The target is the small ribosomal subunit protein uS2c (rps2) from Bigelowiella natans.

Target sequence: MNFELKNFNTIRINKNQTILIKTTNLENSSKEDTYQFILKMLKAGVHFGHKIKKWNPKMSPFIYQKLQGIHIIDIIQSYTYLKKACKLVYSKSLTDNYNTFLFVGTKKQSPIPNSIFYHASRCNSFYINNKWLSGMLTNWENTTRSINTLKYLKVYQKTNMFSKLSMKTHSIIDKKKNRLEKYFGGIQNMTSLPSTVILVGQHNEITASKECRKLGINNITILDTDCNPEFVDLFIPANDDSSSSLNLILGELQVAINIGRQKFCENLKTWKNSSSILKQI

Starting nanobody, numbered sequentially along the chain: EVQLVESGGGLVQPGGSLRLSCAASGFTFSDNYMAWYRQAPGKGRELVAGIYSDDSTSYADSVKGRFTISRDNAKNTLYLQMNSLRPEDTAVYYCARDDYTWGSYRYTDHWGQGTLVTVSS

The two are predicted to dock like this:
């Protein structure tokens, strides 16, 4: 018995299942691109959920099967929801407002904080990857004060006045600045509330979710099998434990954001459609 | 074939109101980002308002609180309600559709021919 071939990779070894997905579920206009991306998702382990006993029954529509004590997420639904999310963030990135996106993921001893930092940085977006402090968005005035204090301390540490202070005073200021950097470093250049928040690790980010809902800020969340889909506006059913799965999903969102921002910049450079102007008369 | 046809433009006094309409065909209207742009003579095209596939909206700072974007998915029609109009709102207003093809990292946009709005005494 080939026990190791029962993982979701064995769906590829089972050619009948793979062929059926390829021939019956693929759109004619993009069938090869769709198939290749689904293979990429499978290789990244997007479909591996949590242990069966840890599941949330409300995720039932997004579960394909059980395998070796874990739930296997329906990869076709993962693809469909990721496609929707990428289209949405692309359209919301058609702006010169860099405050639009905030990436949030703080689960310690997981690939989430590093993946959040990496992808938010690569699309000129903001992030919270250490700890979500209650009121970071709902008490924006207080958050702005903390950001301004952080900026002040960073400049102050470079002055001659600071260099002349005692070692004890140096330590107090360094400690305060390091604490502010830890919590607010990823949002220190934000000037207004975001319009869209991308969350990873729902259980660690419940407070952030509630703040988004209170403020009417769109919330896009990666949901594993132990998550509640009722708390989010748009979600991607996917493995949130593996670095390869997270980097694939966040990478596609990152690229969509960058393409939308590039298109907006091209639109601003020049008005090139003189024929539409002439036809209005 | 994708078609966007604007209507509802005209001459209006400062402080007046107009409602622009955009009849859309040739695509799945509810799945697309739709927007209103405007272009004053001798100036570049400016985004006025957008409506996303999740029905959330965005507005340029210059029109916020005065203009309202909406759509009727049953009629495939995009609207722009313009209130408290000012002379600086004088422009050709364009309906636009933008679609992103995720797998190929490409985008396609379509523009209507525009409708003229003139705000003057």
């Amino acid at each position: 018995m080939n026990f190791e071939l029962k993982n979701f990779n064995t769906i590829r070894i089972n050619k009948n299942q793979t062929i059926l997905i390829k021939t019956t579920n693929l759109e004619n206009s993009s069938k090869e691109d769709t198939y290749q991306f689904i293979l990429k998702m499978l290789k990244a382990g997007v479909h591996f959920g949590h242990k069966i006993k840890k599941w949330n029954p409300k995720m039932s529509p997004f579960i394909y099967q059980k395998l070796q004590g874990i739930h296997i997420i329906d990869i076709i639904q993962s693809y469909t929801y990721l496609k929707k999310a990428c289209k949405l963030v692309y359209s919301k990135s058609l702006t010169d407002n860099y405050n639009t996106f905030l990436f949030v993921g703080t689960k310690k001893q997981s690939p989430i904080p590093n993946s959040i930092f990496y992808h938010a940085s690569r699309c000129n977006s903001f992030y919270i990857n250490n700890k979500w402090l209650s009121g970071m968005l709902t008490n924006w005035e207080n958050t702005t004060r903390s950001i301004n204090t952080l900026k002040y301390l960073k400049v102050y540490q470079k002055t001659n006045m600071f260099s002349k202070l005692s070692m004890k005073t140096h330590s107090i200021i360094d400690k305060k600045k390091n604490r502010l950097e830890k919590y607010f470093g990823g949002i220190q250049n934000m000037t207004s509330l975001p319009s869209t928040v991308i969350l990873v690790g729902q259980h660690n980010e419940i407070t952030a979710s509630k703040e988004c809902r209170k403020l009417g800020i769109n919330n896009i969340t990666i949901l594993d099998t132990d998550c509640n889909p009722e708390f989010v506006d748009l979600f991607i059913p996917a493995n949130d434990d593996s670095s390869s799965s997270l980097n694939l999903i966040l990478g596609e969102l990152q690229v969509a954001i960058n393409i939308g921002r590039q298109k907006f910049c091209e639109n601003l450079k020049t008005w090139k459609n003189s024929s539409s102007i002439l036809k209005q008369i | 074939e994708v078609q966007l046809v604007e209507s509802g433009g005209g001459l209006v006094q400062p402080g007046g109101s107009l409602r622009l309409s955009c009849a859309a065909s040739g695509f799945t209207f509810s799945d697309n980002y739709m927007a209103w742009y405007r272009q004053a003579p001798g100036k570049g095209r400016e985004l006025v308002a957008g409506i996303y596939s999740d029905d959330s909206t965005s507005y340029a700072d210059s029109v916020k609180g005065r203009f309202t974007i909406s759509r009727d998915n049953a009629k495939n029609t995009l609207y722009l309600q313009m209130n408290s109009l000012r002379p600086e709102d004088t422009a050709v207003y364009y309906c636009a559709r933008d679609d992103y093809t995720w797998g190929s990292y490409r985008y396609t946009d379509h523009w209507g021919q525009g409708t003229l709005v003139t705000v003057s005494s």

Every structure and outcome here reflects a computed view of the interface, not a laboratory measurement.

The first variant changes binder Ser58 to His in CDR2, and Thr101 to Glu and Tyr107 to Arg in CDR3. Ser58 and Thr101 have no lasting contact with the target, while Tyr107 lies against target Tyr90, Ile259 and Lys263. Status of these mutations: predicted affinity improves over the starting design, and the variant becomes the parent.

The pose shifts. His58 rests on target Thr95, which also gains a hydrogen bond from binder Tyr52, while Glu101 finds no partner. Arg107 keeps the tyrosine's neighbors and forms a salt bridge with target Glu266, although it brings positive charge close to Lys263. Either site could explain the gain.

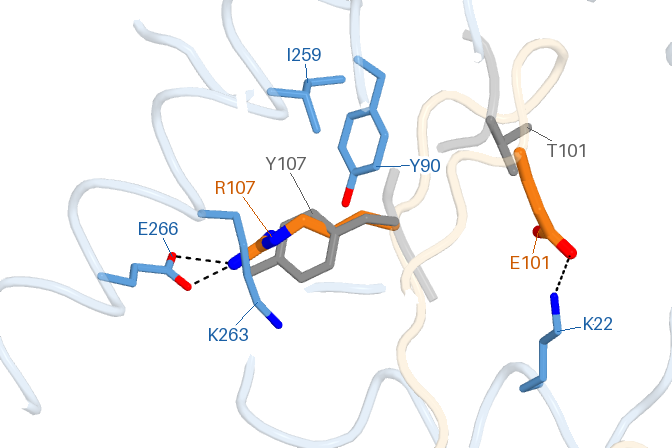
Tyr107 to Arg and Thr101 to Glu, with the old binder laid onto the new pose, old side chains in gray, new ones in orange, and target Lys22, Tyr90, Ile259, Lys263 and Glu266 in blue. In every panel, a dashed line is a polar contact in that particular model; the text follows the consensus of the predictions, so the two can differ.

The next variant returns binder Arg107 to Tyr, removing the charge that pairs with target Glu266. Note that this mutation is expected to leave the strength of the complex about unchanged, so the parent stays.

Tyrosine covers the same patch and hydrogen bonds to Glu266, while binder Asp98 loses its salt bridge to target Lys263. Both side chains seem able to lie along this surface and offer a polar tip. The earlier gain therefore probably owes more to His58 or Glu101.

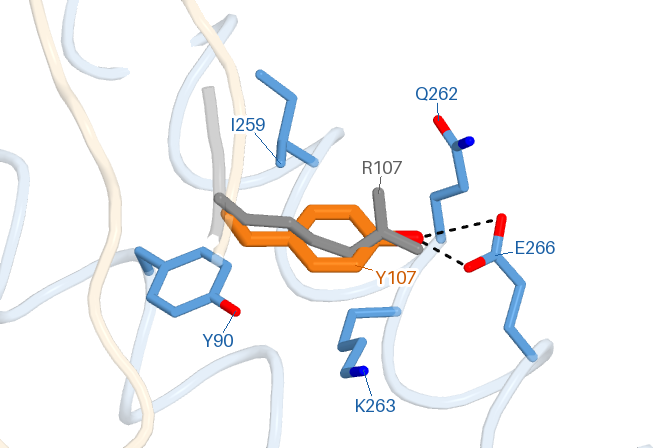
Arg107 to Tyr, with target Tyr90, Ile259, Gln262, Lys263 and Glu266.

Now consider Ser104 to Arg, at a CDR3 position with no stable target contact. This mutation in the binder is expected to leave affinity intact, and it is not carried forward.

Arg104 reaches far enough to hydrogen bond with target Ser29 and form a salt bridge with target Asp33. Such pairs may only repay the cost of shedding water and ordering a flexible side chain.

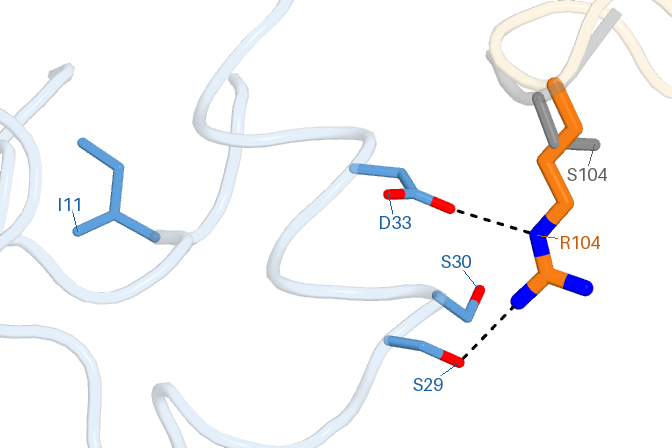
Ser104 to Arg, with target Ile11, Ser29, Ser30 and Asp33.

Another variant combines binder His58 to Arg with Tyr105 to His. In the parent, His58 touches target Thr95, and Tyr105 hydrogen bonds to target Glu252 while resting against it and Val255. Status of the pair: predicted affinity is retained, and the parent stands.

Arg58 stays on Thr95 and bonds to its backbone, and His105 preserves the Glu252 hydrogen bond and the Val255 contact. The pose shifts, bringing CDR1 onto target Glu27, but binder Asp54 leaves target Leu88 and binder Asp98 loses its salt bridge. Gains and losses may cancel.

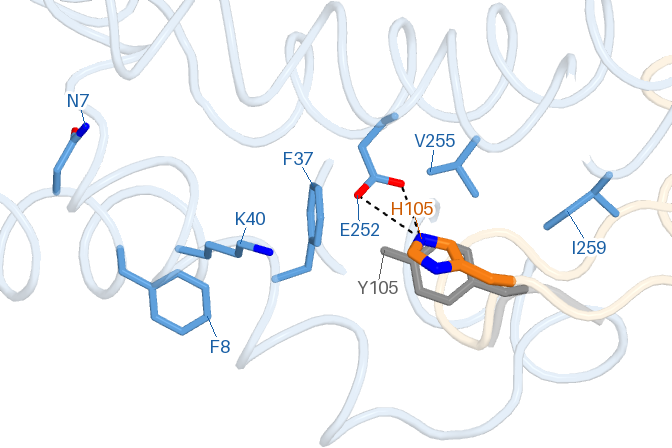
Tyr105 to His, with target Phe37, Lys40, Glu252, Val255 and Ile259.

Binder Tyr105 to His next appears with Ser53 to Glu and Ser104 to Lys. Tyr105 sits on target Glu252 and Val255, Ser53 only grazes target Leu88, and Ser104 has no regular partner. Note that these mutations are expected to strengthen the complex, and all three pass into the new parent.

Glu53 lies against Leu88 and hydrogen bonds to target Ser91. Lys104 brushes target Asp33, and His105 keeps the tyrosine's contacts. Binder Arg107 trades its salt bridge for a hydrogen bond to target Tyr90. Longer reach at 53 and positive charge near Asp33 are plausible contributors, but neither is isolated here.

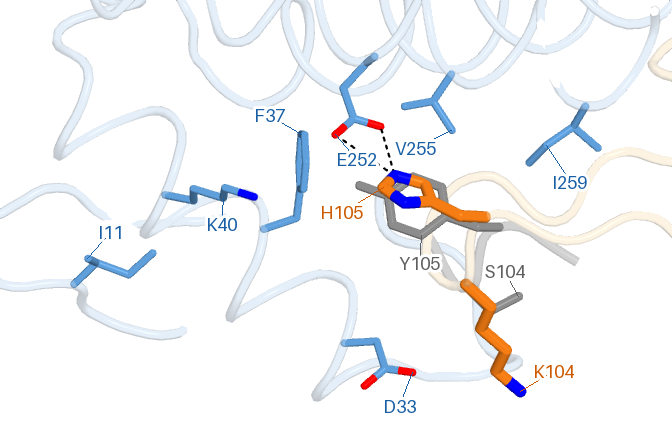
Tyr105 to His and Ser104 to Lys, with target Asp33, Phe37, Glu252 and Val255.

From this parent, a variant changes binder Glu53 to Ser, Lys104 to Ser and Arg107 to Tyr. On the target, Glu53 meets Leu88 and Ser91, Lys104 skims Asp33, and Arg107 covers Tyr90, Ile259 and Lys263. These mutations in the binder are expected to lower affinity slightly, so the parent is kept.

Ser53 hardly reaches Leu88, Ser104 loses touch with the target, and Tyr107 hydrogen bonds to target Glu266. Since the exchange at 107 is neutral in the previous parent, the short serines are the likelier cause.

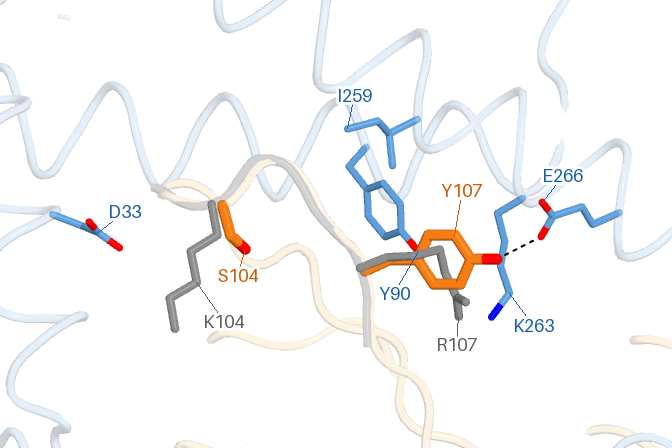
Arg107 to Tyr and Lys104 to Ser, with target Asp33, Tyr90, Ile259, Lys263 and Glu266.

Take binder Lys104 to Arg alone, where the lysine makes only glancing contact with target Asp33. Status of the mutation: computed affinity is about the same, and lysine stays.

Arg104 lies against Asp33, forms a salt bridge with it and hydrogen bonds to target Ser29. As before, these additional polar contacts bring no clear benefit, perhaps because water competes well for them.

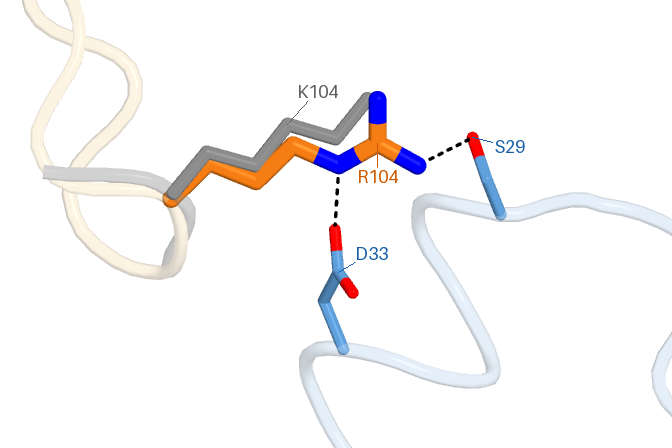
Lys104 to Arg, with target Ser29 and Asp33.

Binder Arg107 to Tyr is then made by itself in the current parent, where the arginine hydrogen bonds to target Tyr90 and also touches Ile259 and Lys263. Note that the complex is expected to remain about as stable, and the parent is unchanged.

Tyr107 keeps the packing, bonds to target Glu266 and removes the like charge beside Lys263. Elsewhere, binder Asp54 loses a salt bridge to target Lys92. This neutral result supports assigning the earlier slight loss to the serines at 53 and 104, singly or together.

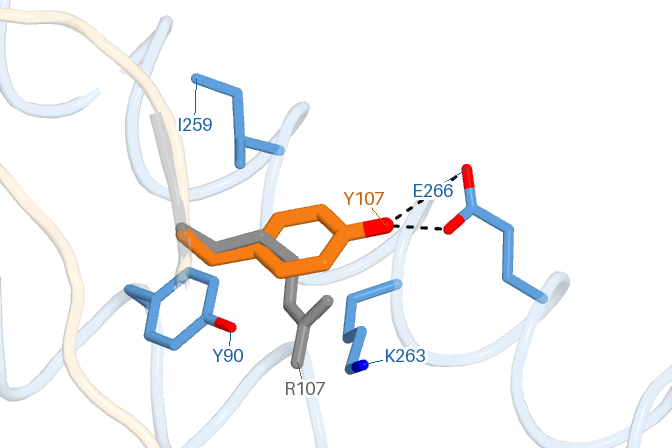
Arg107 to Tyr, with target Tyr90, Ile259, Lys263 and Glu266.

In CDR2, a variant pairs Gly50 to Ala with Glu53 to Asn. Gly50 has no consistent target contact, whereas Glu53 engages target Leu88 and Ser91. These mutations in the binder are expected to leave affinity intact, and neither is adopted here.

Ala50 also stays clear of the target, and Asn53 reproduces both the Leu88 contact and the Ser91 hydrogen bond. Position 53 apparently does not need a negative charge.

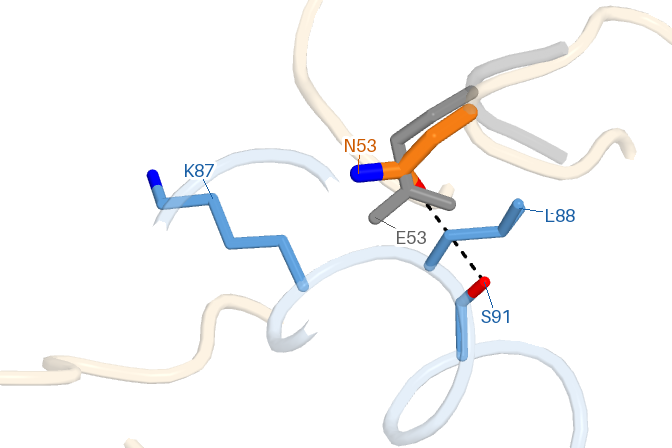
Glu53 to Asn, with target Lys87, Leu88 and Ser91.

Binder Glu53 to Asn is next combined with Arg107 to Tyr. Glu53 starts on target Leu88 and Ser91, and Arg107 on target Tyr90, Ile259 and Lys263. Status of this combination: predicted affinity matches that of the parent, which stays.

Asn53 touches Leu88 without bonding to Ser91. Tyr107 gives up Ile259 but hydrogen bonds to target Glu266, and the binder's framework backbone gains hydrogen bonds to target Trp271. These exchanges appear to balance.

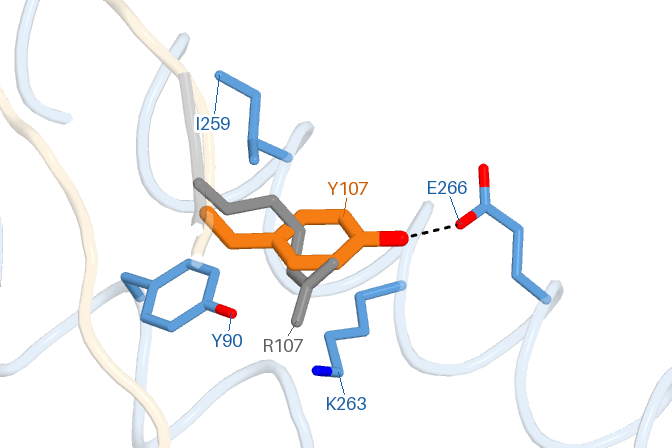
Arg107 to Tyr, shown with target Tyr90, Ile259, Lys263 and Glu266.

A further variant joins binder Glu53 to Asn and Arg107 to Tyr with Asp99 to Glu and Gly103 to Leu. Glu53 and Arg107 start with the same partners as before, Asp99 forms a salt bridge with target Lys87, and Gly103 has no lasting contact. Note that this set is expected to strengthen the complex slightly, and it becomes the parent.

Leu103 settles against target Asp33, Phe37 and Tyr79. Glu99 loses the salt bridge, Asn53 makes only light contact, and Tyr107 bonds to target Glu266, while binder Asp98 regains its salt bridge to target Lys263. Because the mutations at 53 and 107 are neutral together, the gain probably involves 99 or 103. Leucine covering aromatic surface is an attractive explanation, though no variant separates the two.

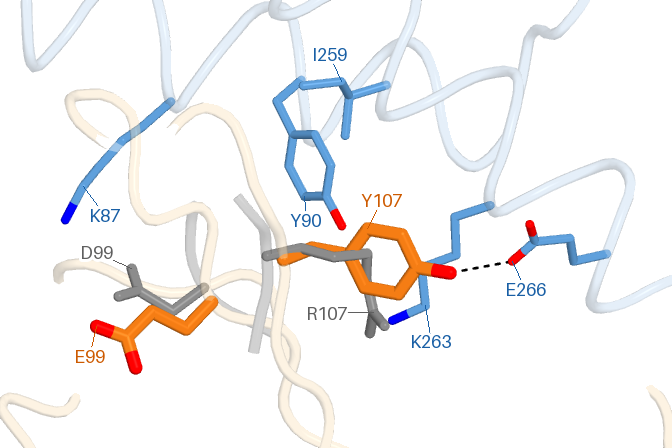
Arg107 to Tyr and Asp99 to Glu, with target Lys87, Tyr90, Ile259, Lys263 and Glu266.

Now consider binder Tyr100 to Trp. The tyrosine sits between target helices, touching Cys86, Lys87 and Tyr90 on one side and Ala256 and Ile259 on the other. This mutation in the binder is expected to lower affinity greatly, and tyrosine is kept.

Trp100 retains most of these neighbors but loses Ile259. The pose shifts, and binder Tyr33 comes away from target Ser91 and Leu94. The larger ring probably cannot fit without displacing the nanobody, and new framework contacts do not appear to compensate.

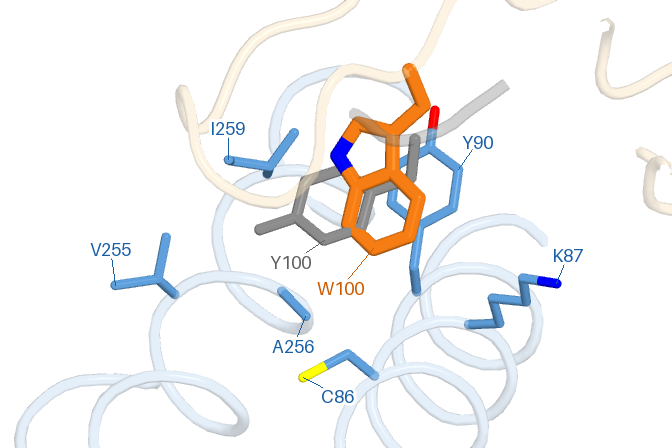
Tyr100 to Trp, with target Cys86, Lys87, Tyr90, Val255, Ala256 and Ile259.

Another variant changes binder Ser30 to Asp, Gly50 to Ala and Lys104 to Arg. Ser30 and Gly50 have no stable partners, and Lys104 just reaches target Asp33. Status of these mutations: modelled affinity is retained, and the parent stands.

Asp30 remains off the target, Ala50 grazes target Thr95, and Arg104 only skims Asp33. The framework gains contacts with target Ser275 and Thr95, but the mutated side chains seem too peripheral to matter much.

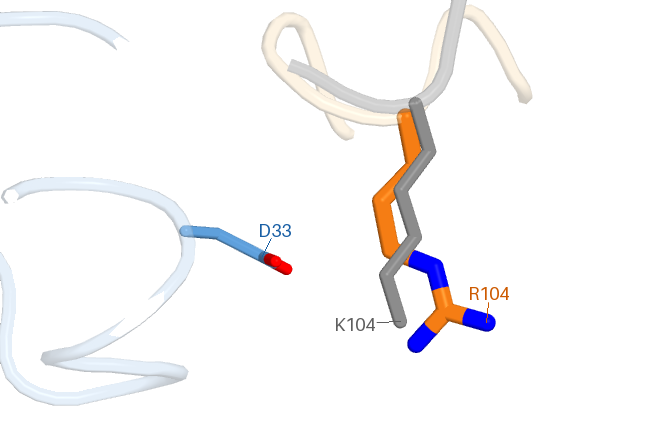
Lys104 to Arg, with target Asp33.

Binder Asp31 to Tyr, in CDR1, is then paired with His58 to Tyr. Asp31 lightly touches target Lys87, and His58 rests on target Thr95. Note that the pair is expected to weaken the complex greatly, so the parent is kept.

Tyr31 only brushes target Glu27 and Asn28. Tyr58 lies on Thr95 and hydrogen bonds to it, but its CDR2 neighbors lose their hold: Tyr52 no longer bonds to target Thr95, Asp54 leaves target Leu88, and Ser56 no longer bonds to target Lys92. The bigger ring may disturb this loop, or losing negative charge near Lys87 may be costly. The two effects are not separated.

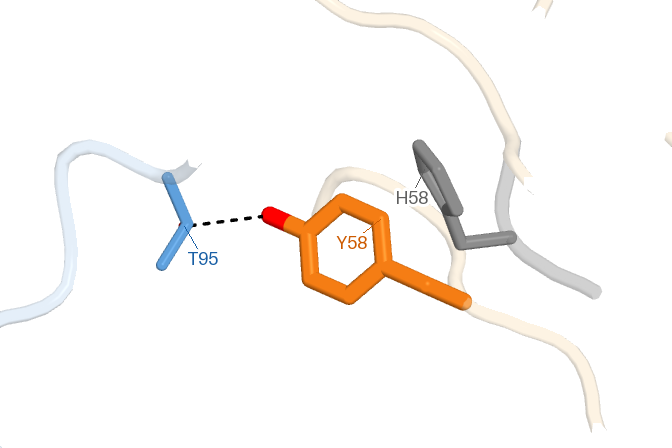
His58 to Tyr, with target Thr95.

The best design overall is therefore the parent carrying Ser53 to Asn, Ser58 to His, Asp99 to Glu, Thr101 to Glu, Gly103 to Leu, Ser104 to Lys and Tyr105 to His, with Tyr107 restored. It is predicted to bind far better than the starting nanobody, and its interface is modelled with confidence.

Final sequence: EVQLVESGGGLVQPGGSLRLSCAASGFTFSDNYMAWYRQAPGKGRELVAGIYNDDSTHYADSVKGRFTISRDNAKNTLYLQMNSLRPEDTAVYYCARDEYEWLKHRYTDHWGQGTLVTVSS

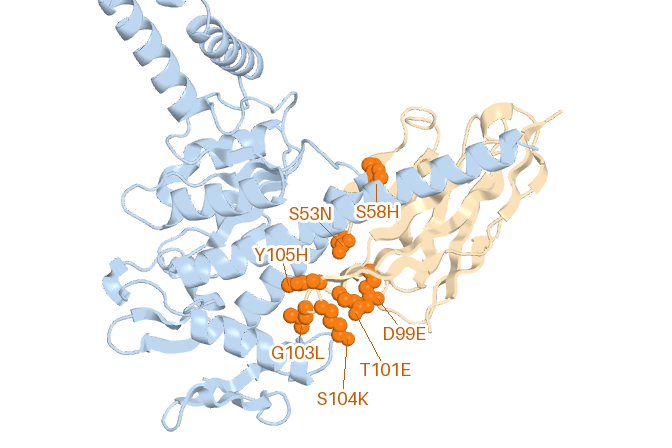
The whole final complex, with the target in pale blue, the binder in pale orange and side chains that differ from the start as orange spheres.

Against this target, the predictions favor a CDR3 that lays aromatic and nonpolar side chains across the helices. Binder Tyr100 fits between target Cys86, Tyr90, Ala256 and Ile259. Binder Trp102, never varied, covers target Phe37, Tyr79, Leu82, Lys83 and Cys86, with binder Leu103 beside it. Around this core, position 105 suits a ring that can hydrogen bond to target Glu252, and position 107 accepts Tyr or Arg lying on target Tyr90 within reach of Glu266. Binder Asp98 and Asp109, also never varied, supply negative charge to target Lys263.

On the rest of the interface, the predictions favor keeping binder Tyr33, Tyr52, Asp54 and Ser56 against the target stretch from Leu88 to Thr95, with His at 58 and a polar residue such as Glu or Asn at 53. They give little reward for additional salt bridges from position 104. They argue against enlarging Tyr100 to Trp or placing tyrosines at 31 and 58 together, both of which loosen the binder's modelled hold on that stretch.